How does an antibody grip a surface where charged and polar side chains lie among small hydrophobic patches and exposed backbone? Every polar group it buries gives up water and needs a partner in return. That is the problem posed by the copper chaperone CopZ from Actinomycetota.

The target sequence is: MADERVFTVHGMSCTGCADRIEGVLQRLEGVTRVNADHRSGVVRVRFNEQQVSENDLVERIESAGYQVTRPTPR

The starting antibody Fv is: VH: QVQLVQSGSELKKPGASVKVSCKASGYTFTKYHMNWVRQAPGQGLEWMGWIKISFGTPTYAQGFTGRFVFSLDTSVSTAYLQISSLKAEDTAVYYCARETISLGDEGDLVFQLDVWGQGTTVTVSS VL: DIQMTQSPSTLSASVGDRVTITCRASQSISNALAWYQQKPGKAPKLLIYKASTLQSGVPSRFSGSGSGTEFTLTISSLQPDDFATYYCQQAFSNRFTFGQGTKLEIK

The predicted pose of the binder on its target:
Amino acid sequence: MADERVFTVHGMSCTGCADRIEGVLQRLEGVTRVNADHRSGVVRVRFNEQQVSENDLVERIESAGYQVTRPTPR
Amino acid sequence: QVQLVQSGSELKKPGASVKVSCKASGYTFTKYHMNWVRQAPGQGLEWMGWIKISFGTPTYAQGFTGRFVFSLDTSVSTAYLQISSLKAEDTAVYYCARETISLGDEGDLVFQLDVWGQGTTVTVSS
Amino acid sequence: DIQMTQSPSTLSASVGDRVTITCRASQSISNALAWYQQKPGKAPKLLIYKASTLQSGVPSRFSGSGSGTEFTLTISSLQPDDFATYYCQQAFSNRFTFGQGTKLEIK
Repeated sequence: MADERVFTVHGMSCTGCADRIEGVLQRLEGVTRVNADHRSGVVRVRFNEQQVSENDLVERIESAGYQVTRPTPR
Repeated sequence: QVQLVQSGSELKKPGASVKVSCKASGYTFTKYHMNWVRQAPGQGLEWMGWIKISFGTPTYAQGFTGRFVFSLDTSVSTAYLQISSLKAEDTAVYYCARETISLGDEGDLVFQLDVWGQGTTVTVSS
Repeated sequence: DIQMTQSPSTLSASVGDRVTITCRASQSISNALAWYQQKPGKAPKLLIYKASTLQSGVPSRFSGSGSGTEFTLTISSLQPDDFATYYCQQAFSNRFTFGQGTKLEIK
């Protein structure tokens, strides 16, 4: 079962920062697709919620050195 | 004890294909991701990309998005690099390398390639 | 992609010398830098990760420093076994990159 979450990530000020966020998230089990846009600060993550939780995604982004505004449930 | 053993050297003609194997032992294969690195004769190291061992999508470096395919067989703890439509410029040593993640005191994520295969020489000549 | 530039390209030194190799990143990579040693005909070996953390089994004469865009690898007292090529690698982004290498030759 695939799901998608959209996060607002602060401190992502360059293309290399966006690529880092994509890299740390893609390495999590259950994450299948990541897109990070440094200009808007928006990070889109497609994942298997049976393997990884929203909290796991937030923790990984924070471990990469960025701050996250938690998404509103849809 | 932790070891990556690659398949033997290959001599190929232009237009052929090659499949390099990288067999892991001494650790839980599915807990670590695999990277591929190329080194042309007399040249430096060139990162080719990485693959999730547990069914993830491979990520290819720029310039390796066409004829290069990473794959896995977890039942035999083996990663593969396939190169199709071989060209003379594909002549190189190809390494597999195990990726590991470290956390610093400040929680920073850092990746490194801690264990390397011995390399597989692929020679493409007419 | 983040470019990594090493200097010098070739370095000649004597046993016992202190040598320093520099690596510059095209953007800040924080401390996400690794150093590798490669001897002729052999696979690279990880020496240092997180810019300054020594990999297990690596002699203490090797050290690393730096953060952001400027990094150094230092060998405090050069030994004959240290003849090799050294590569830095950024491990900050999803797409890793290596420096071009520094060949260390023993006089």

Nothing here has been made or tested, so all structures and binding outcomes are predictions. H: and L: mark the antibody's heavy and light chains, each numbered sequentially, and unprefixed residues belong to the target. Each variant is compared with the parent sequence, the best design so far.

What happens with L:R95N, in CDR-L3? Predicted binding is far weaker. The arginine's backbone hydrogen-bonds to D19, whereas the variant has no reliable docked position. Asparagine has the same backbone, so the loss may reflect loop shape or the removal of positive charge near an aspartate.

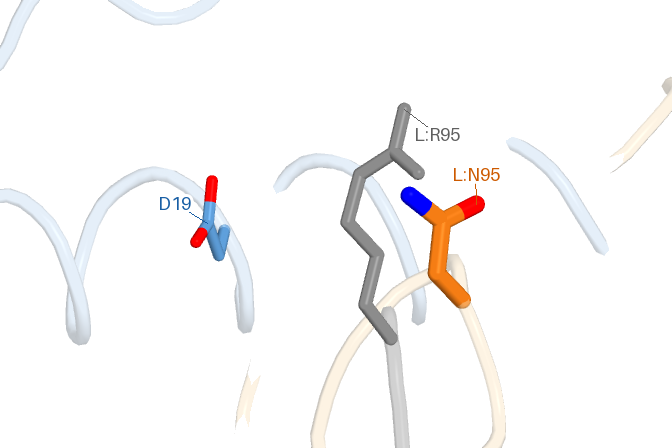
L:R95N is shown beside D19, with the old side chain gray, the new one orange and target residues blue. Here and below, any dashes link polar atoms that lie close in one sampled model; some don't hold up in repeat predictions, and the text doesn't count them.

How do L:F92K and L:F96W fare together in that loop? They underperform badly in silico. The original phenylalanines lie against R20 and R27, respectively, and the variant cannot be placed with confidence. Lysine may be repelled by R20, or tryptophan may crowd R27; the pair cannot tell us which.

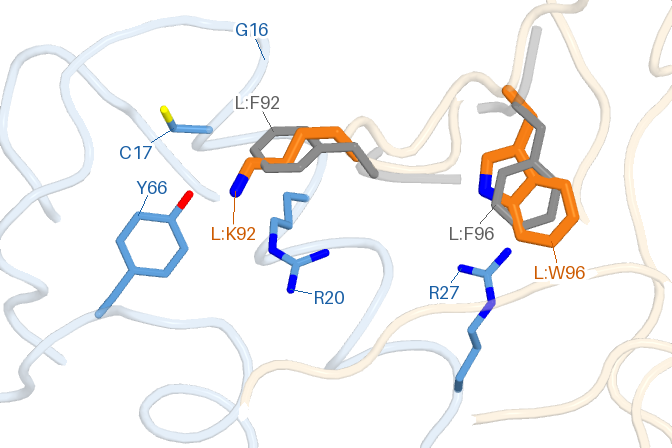
L:F92K and L:F96W are overlaid on the parent's pose, near G16, R20 and R27.

What about H:H33G, in CDR-H1, with L:F92W? Predicted affinity increases. Glycine gives up the histidine's packing and hydrogen bond with R27, while H:I101 gains contact with that arginine. Tryptophan keeps the backbone hydrogen bond and packing with R20 and also covers G16. A broader ring plausibly suits the exposed surface at a glycine, although neither change can take the credit alone. Both enter the parent sequence.

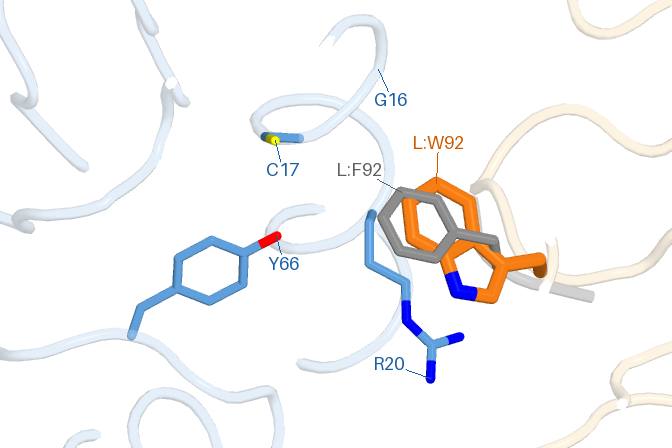
L:F92W is shown with G16, C17, R20 and Y66.

Where does H:F55T, in CDR-H2, leave us? It comes out ahead in the prediction and is kept. Phenylalanine spans G30, V31 and T32, while threonine touches only T32, and neighboring H:S54 regains a hydrogen bond to E29. Perhaps the smaller side chain lets the loop settle better beside the target's strand.

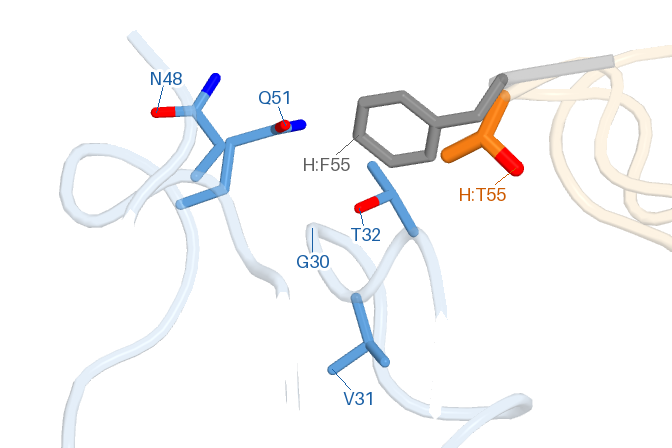
H:F55T is shown near G30, V31 and T32.

What does H:V110G do in CDR-H3? The variant is predicted to bind worse. Neither valine nor glycine touches the target consistently, so the effect is presumably indirect, through loop shape or flexibility. Some contacts with D19 and R27 appear, but H:L109 loses its backbone hydrogen bond to R20, and H:T55 and H:T57 let go of T32.

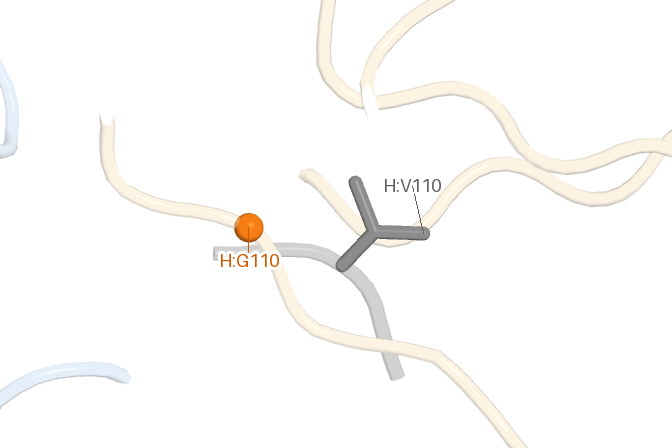
H:V110G is shown with no target residue close enough to draw.

And H:T30S, in CDR-H1? Predicted binding is essentially unchanged, and the parent sequence stays. Threonine only grazes E29 and serine makes no lasting contact, so the missing methyl group probably contributes little.

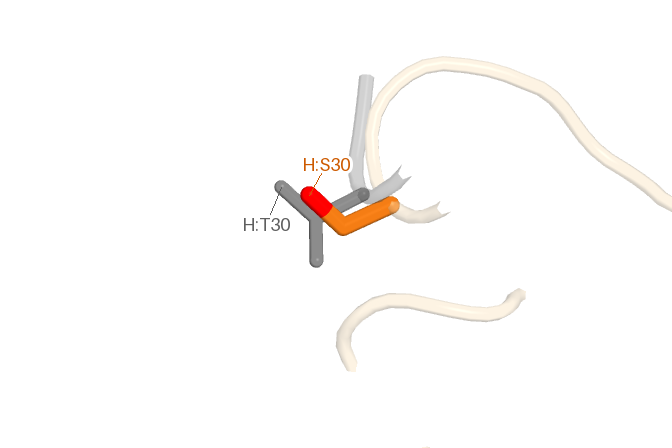
H:T30S is shown with no target residue within drawing range.

What follows from L:W92E? Predicted affinity decreases sharply. The ring that covers G16 and R20 is gone, and no dependable pose emerges. Glutamate might seem a natural partner for R20, but the result suggests that a broad packing surface matters more here than opposite charge.

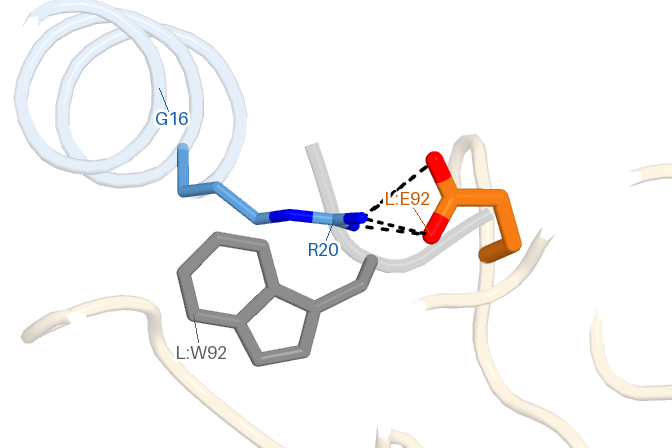
L:W92E is shown beside G16 and R20.

How does L:W92L perform alongside L:N94H? The pair comes out far behind in the prediction, with its placement uncertain. Leucine lacks the flat face that tryptophan lays on G16 and R20. Histidine replaces a compact amide that packs against D19 and G23 and hydrogen-bonds to Q26 and R27. Either change could spoil the fit.

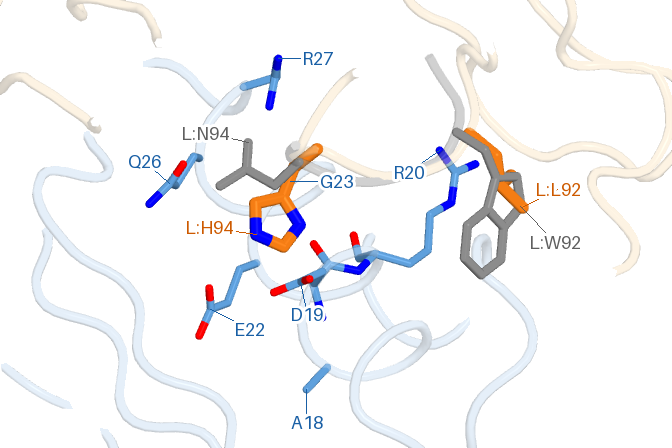
L:W92L and L:N94H are overlaid on the parent's pose, near D19, R20, G23, Q26 and R27.

What of H:E99S with H:L109M, both in CDR-H3? Predicted binding is much weaker, and the model finds no convincing arrangement. In the parent, H:E99 forms a salt bridge with R27, and H:L109 rests on V24 and R60. Serine cannot supply that charge, and methionine trades a branched shape for a flexible one. The lost salt bridge is a plausible cause, but it is not isolated.

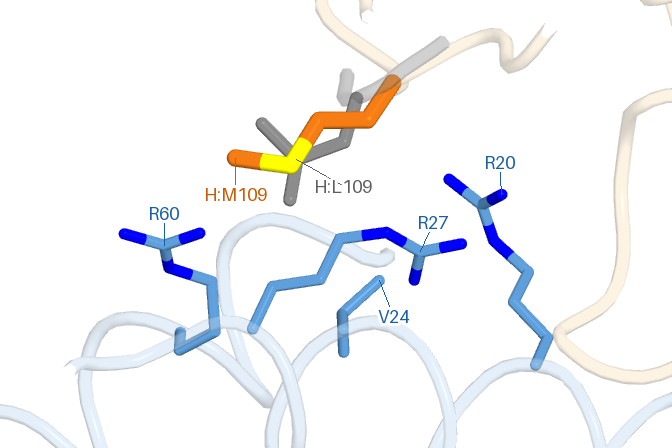
H:L109M is shown among R20, V24, R27 and R60.

Where do H:F111W, in CDR-H3, and L:N94E lead? This variant is predicted to bind far worse. Both original residues touch R27, and the new contacts cannot be read reliably. Tryptophan may be too bulky, while glutamate brings negative charge near D19 and loses the amide's side-chain hydrogen-bond donor.

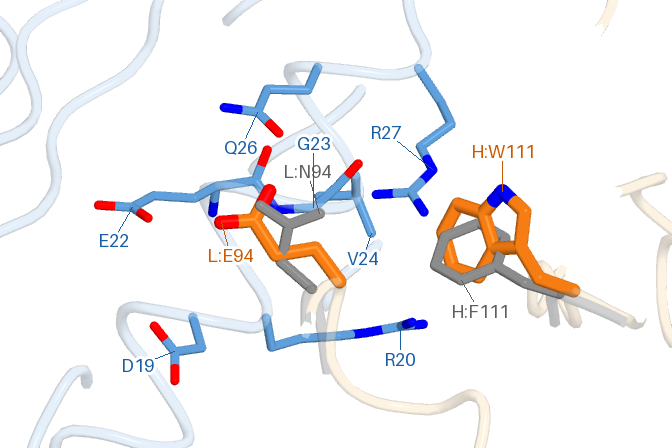
H:F111W and L:N94E are overlaid on the parent's pose, near D19, G23, V24, Q26 and R27.

What if H:V110G is joined by H:Q112R, in the same loop? The combination outperforms the parent in silico, and both changes are carried forward. Neither position makes steady target contact, before or after. Elsewhere, H:S102 gains a backbone-to-backbone hydrogen bond with R27, H:E99 packs against R27 and H:L109 reaches S63, while hydrogen bonds to R20, E29 and T32 are lost. Since H:V110G alone falls behind, the arginine makes the difference in this pairing, perhaps by reshaping the loop. Whether it would help alone is unknown.

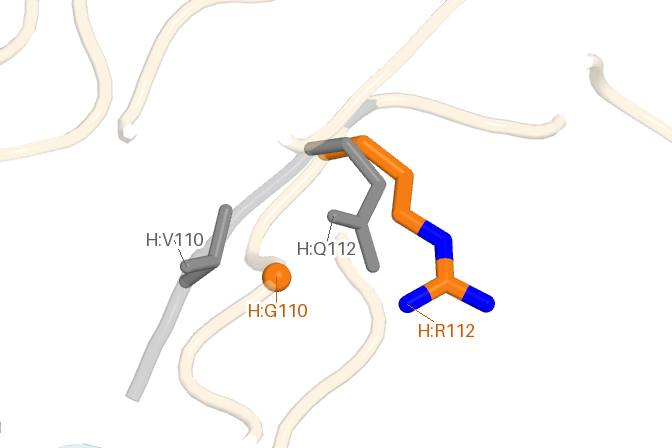
H:V110G and H:Q112R are shown with the old binder overlaid on the new pose and no target residue near enough to draw.

What comes of H:K31F, in CDR-H1? Predicted affinity holds about level, and the change is not adopted. Lysine packs against E29 and forms a salt bridge with it, while phenylalanine makes no steady contact. H:S54 recovers its hydrogen bond to E29, which may compensate.

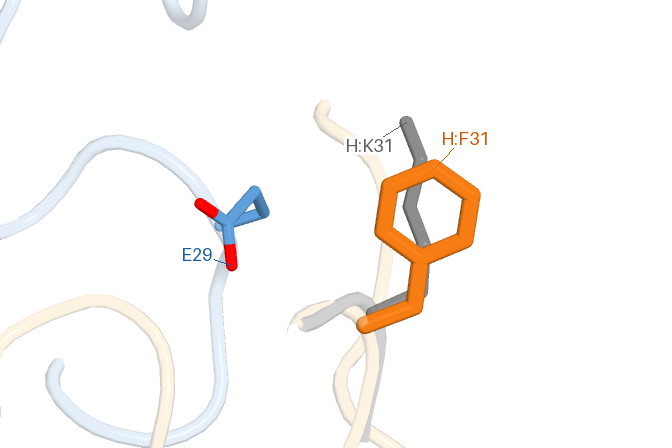
H:K31F is shown beside E29.

How about H:K52Q, in CDR-H2, with H:L109H? Predicted binding is far weaker, with no trustworthy pose. The lysine donates hydrogen bonds to the backbone of Q26, L28 and V31, where the target's helix ends, a role that shorter, neutral glutamine may fill poorly. Histidine also brings polarity to the patch that leucine covers at V24, R60, S63 and A64. Either could be responsible.

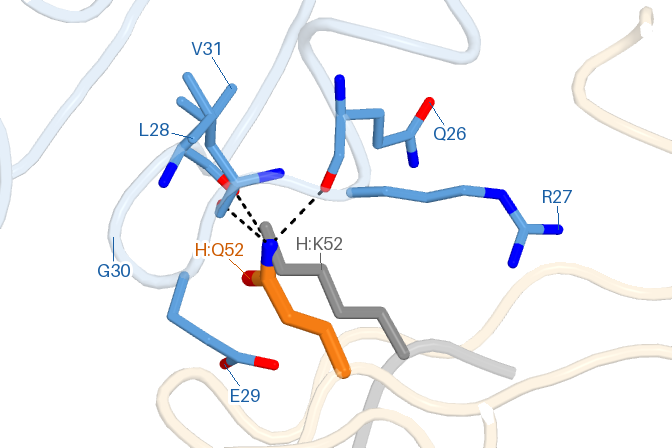
H:K52Q is shown with Q26, L28, V31 and their neighbors.

What happens when H:K52A accompanies L:F96L? The variant underperforms by a wide margin in silico. Alanine merely brushes Q26 and cannot replace lysine's hydrogen bonds, while leucine loses the ring's contact with R27. H:S102 and L:N94 also lose backbone hydrogen bonds to R27, and L:R95 loses a salt bridge with D19. The damage is widespread and cannot be assigned to one change.

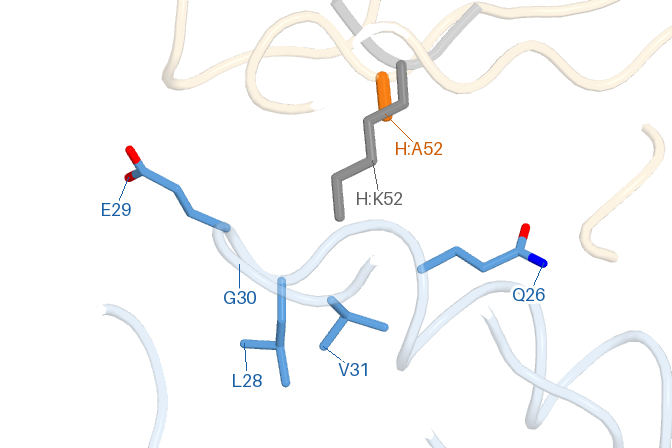
H:K52A is shown near Q26, L28 and V31.

And what does H:T55R bring? Predicted affinity decreases, so threonine stays. Both residues pack against T32, but with arginine H:K52 loses its packing on Q26 and H:S102 its backbone bond to R27, despite new light-chain contacts with G16 and R20. With phenylalanine also trailing threonine, this position appears to prefer a compact side chain.

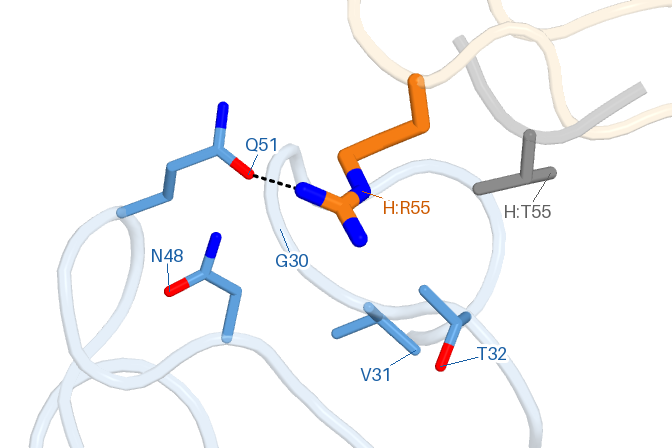
H:T55R is shown near G30, V31 and T32.

The best design carries H:H33G, H:F55T, H:V110G, H:Q112R and L:F92W. It is predicted to bind far better than the start, with a confidently modelled interface.

Its sequence is: VH: QVQLVQSGSELKKPGASVKVSCKASGYTFTKYGMNWVRQAPGQGLEWMGWIKISTGTPTYAQGFTGRFVFSLDTSVSTAYLQISSLKAEDTAVYYCARETISLGDEGDLGFRLDVWGQGTTVTVSS VL: DIQMTQSPSTLSASVGDRVTITCRASQSISNALAWYQQKPGKAPKLLIYKASTLQSGVPSRFSGSGSGTEFTLTISSLQPDDFATYYCQQAWSNRFTFGQGTKLEIK

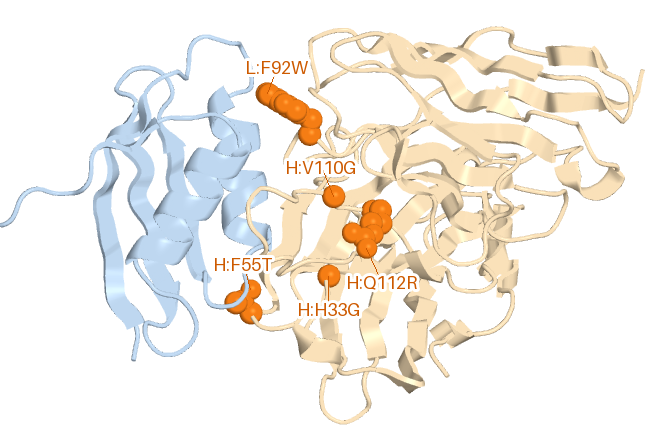
The final complex is shown with the target pale blue, the binder pale orange and the changed side chains as orange spheres.

What, then, does this target want? The predictions favor surrounding R27 with an acidic partner at H:E99 and hydrophobic surfaces at H:W50, H:I101, H:F111 and L:F96. They favor a broad aromatic at L:W92 over G16 and R20, a small amide at L:N94, and arginine at L:R95 beside D19. H:K52 offers a long, positive donor to the backbone at the helix end, H:L109 a branched hydrophobe to the V24 patch, and H:T55 a compact contact with T32. Support for several of these comes only from modelled contacts or paired changes.

The predictions disfavor replacing the ring at L:92 with a charge, placing a large residue at H:55, and introducing H:V110G without H:Q112R. H:30 and H:31 appear more tolerant, and CDR-H3 residues that make no steady contact with the target can still shift predicted binding.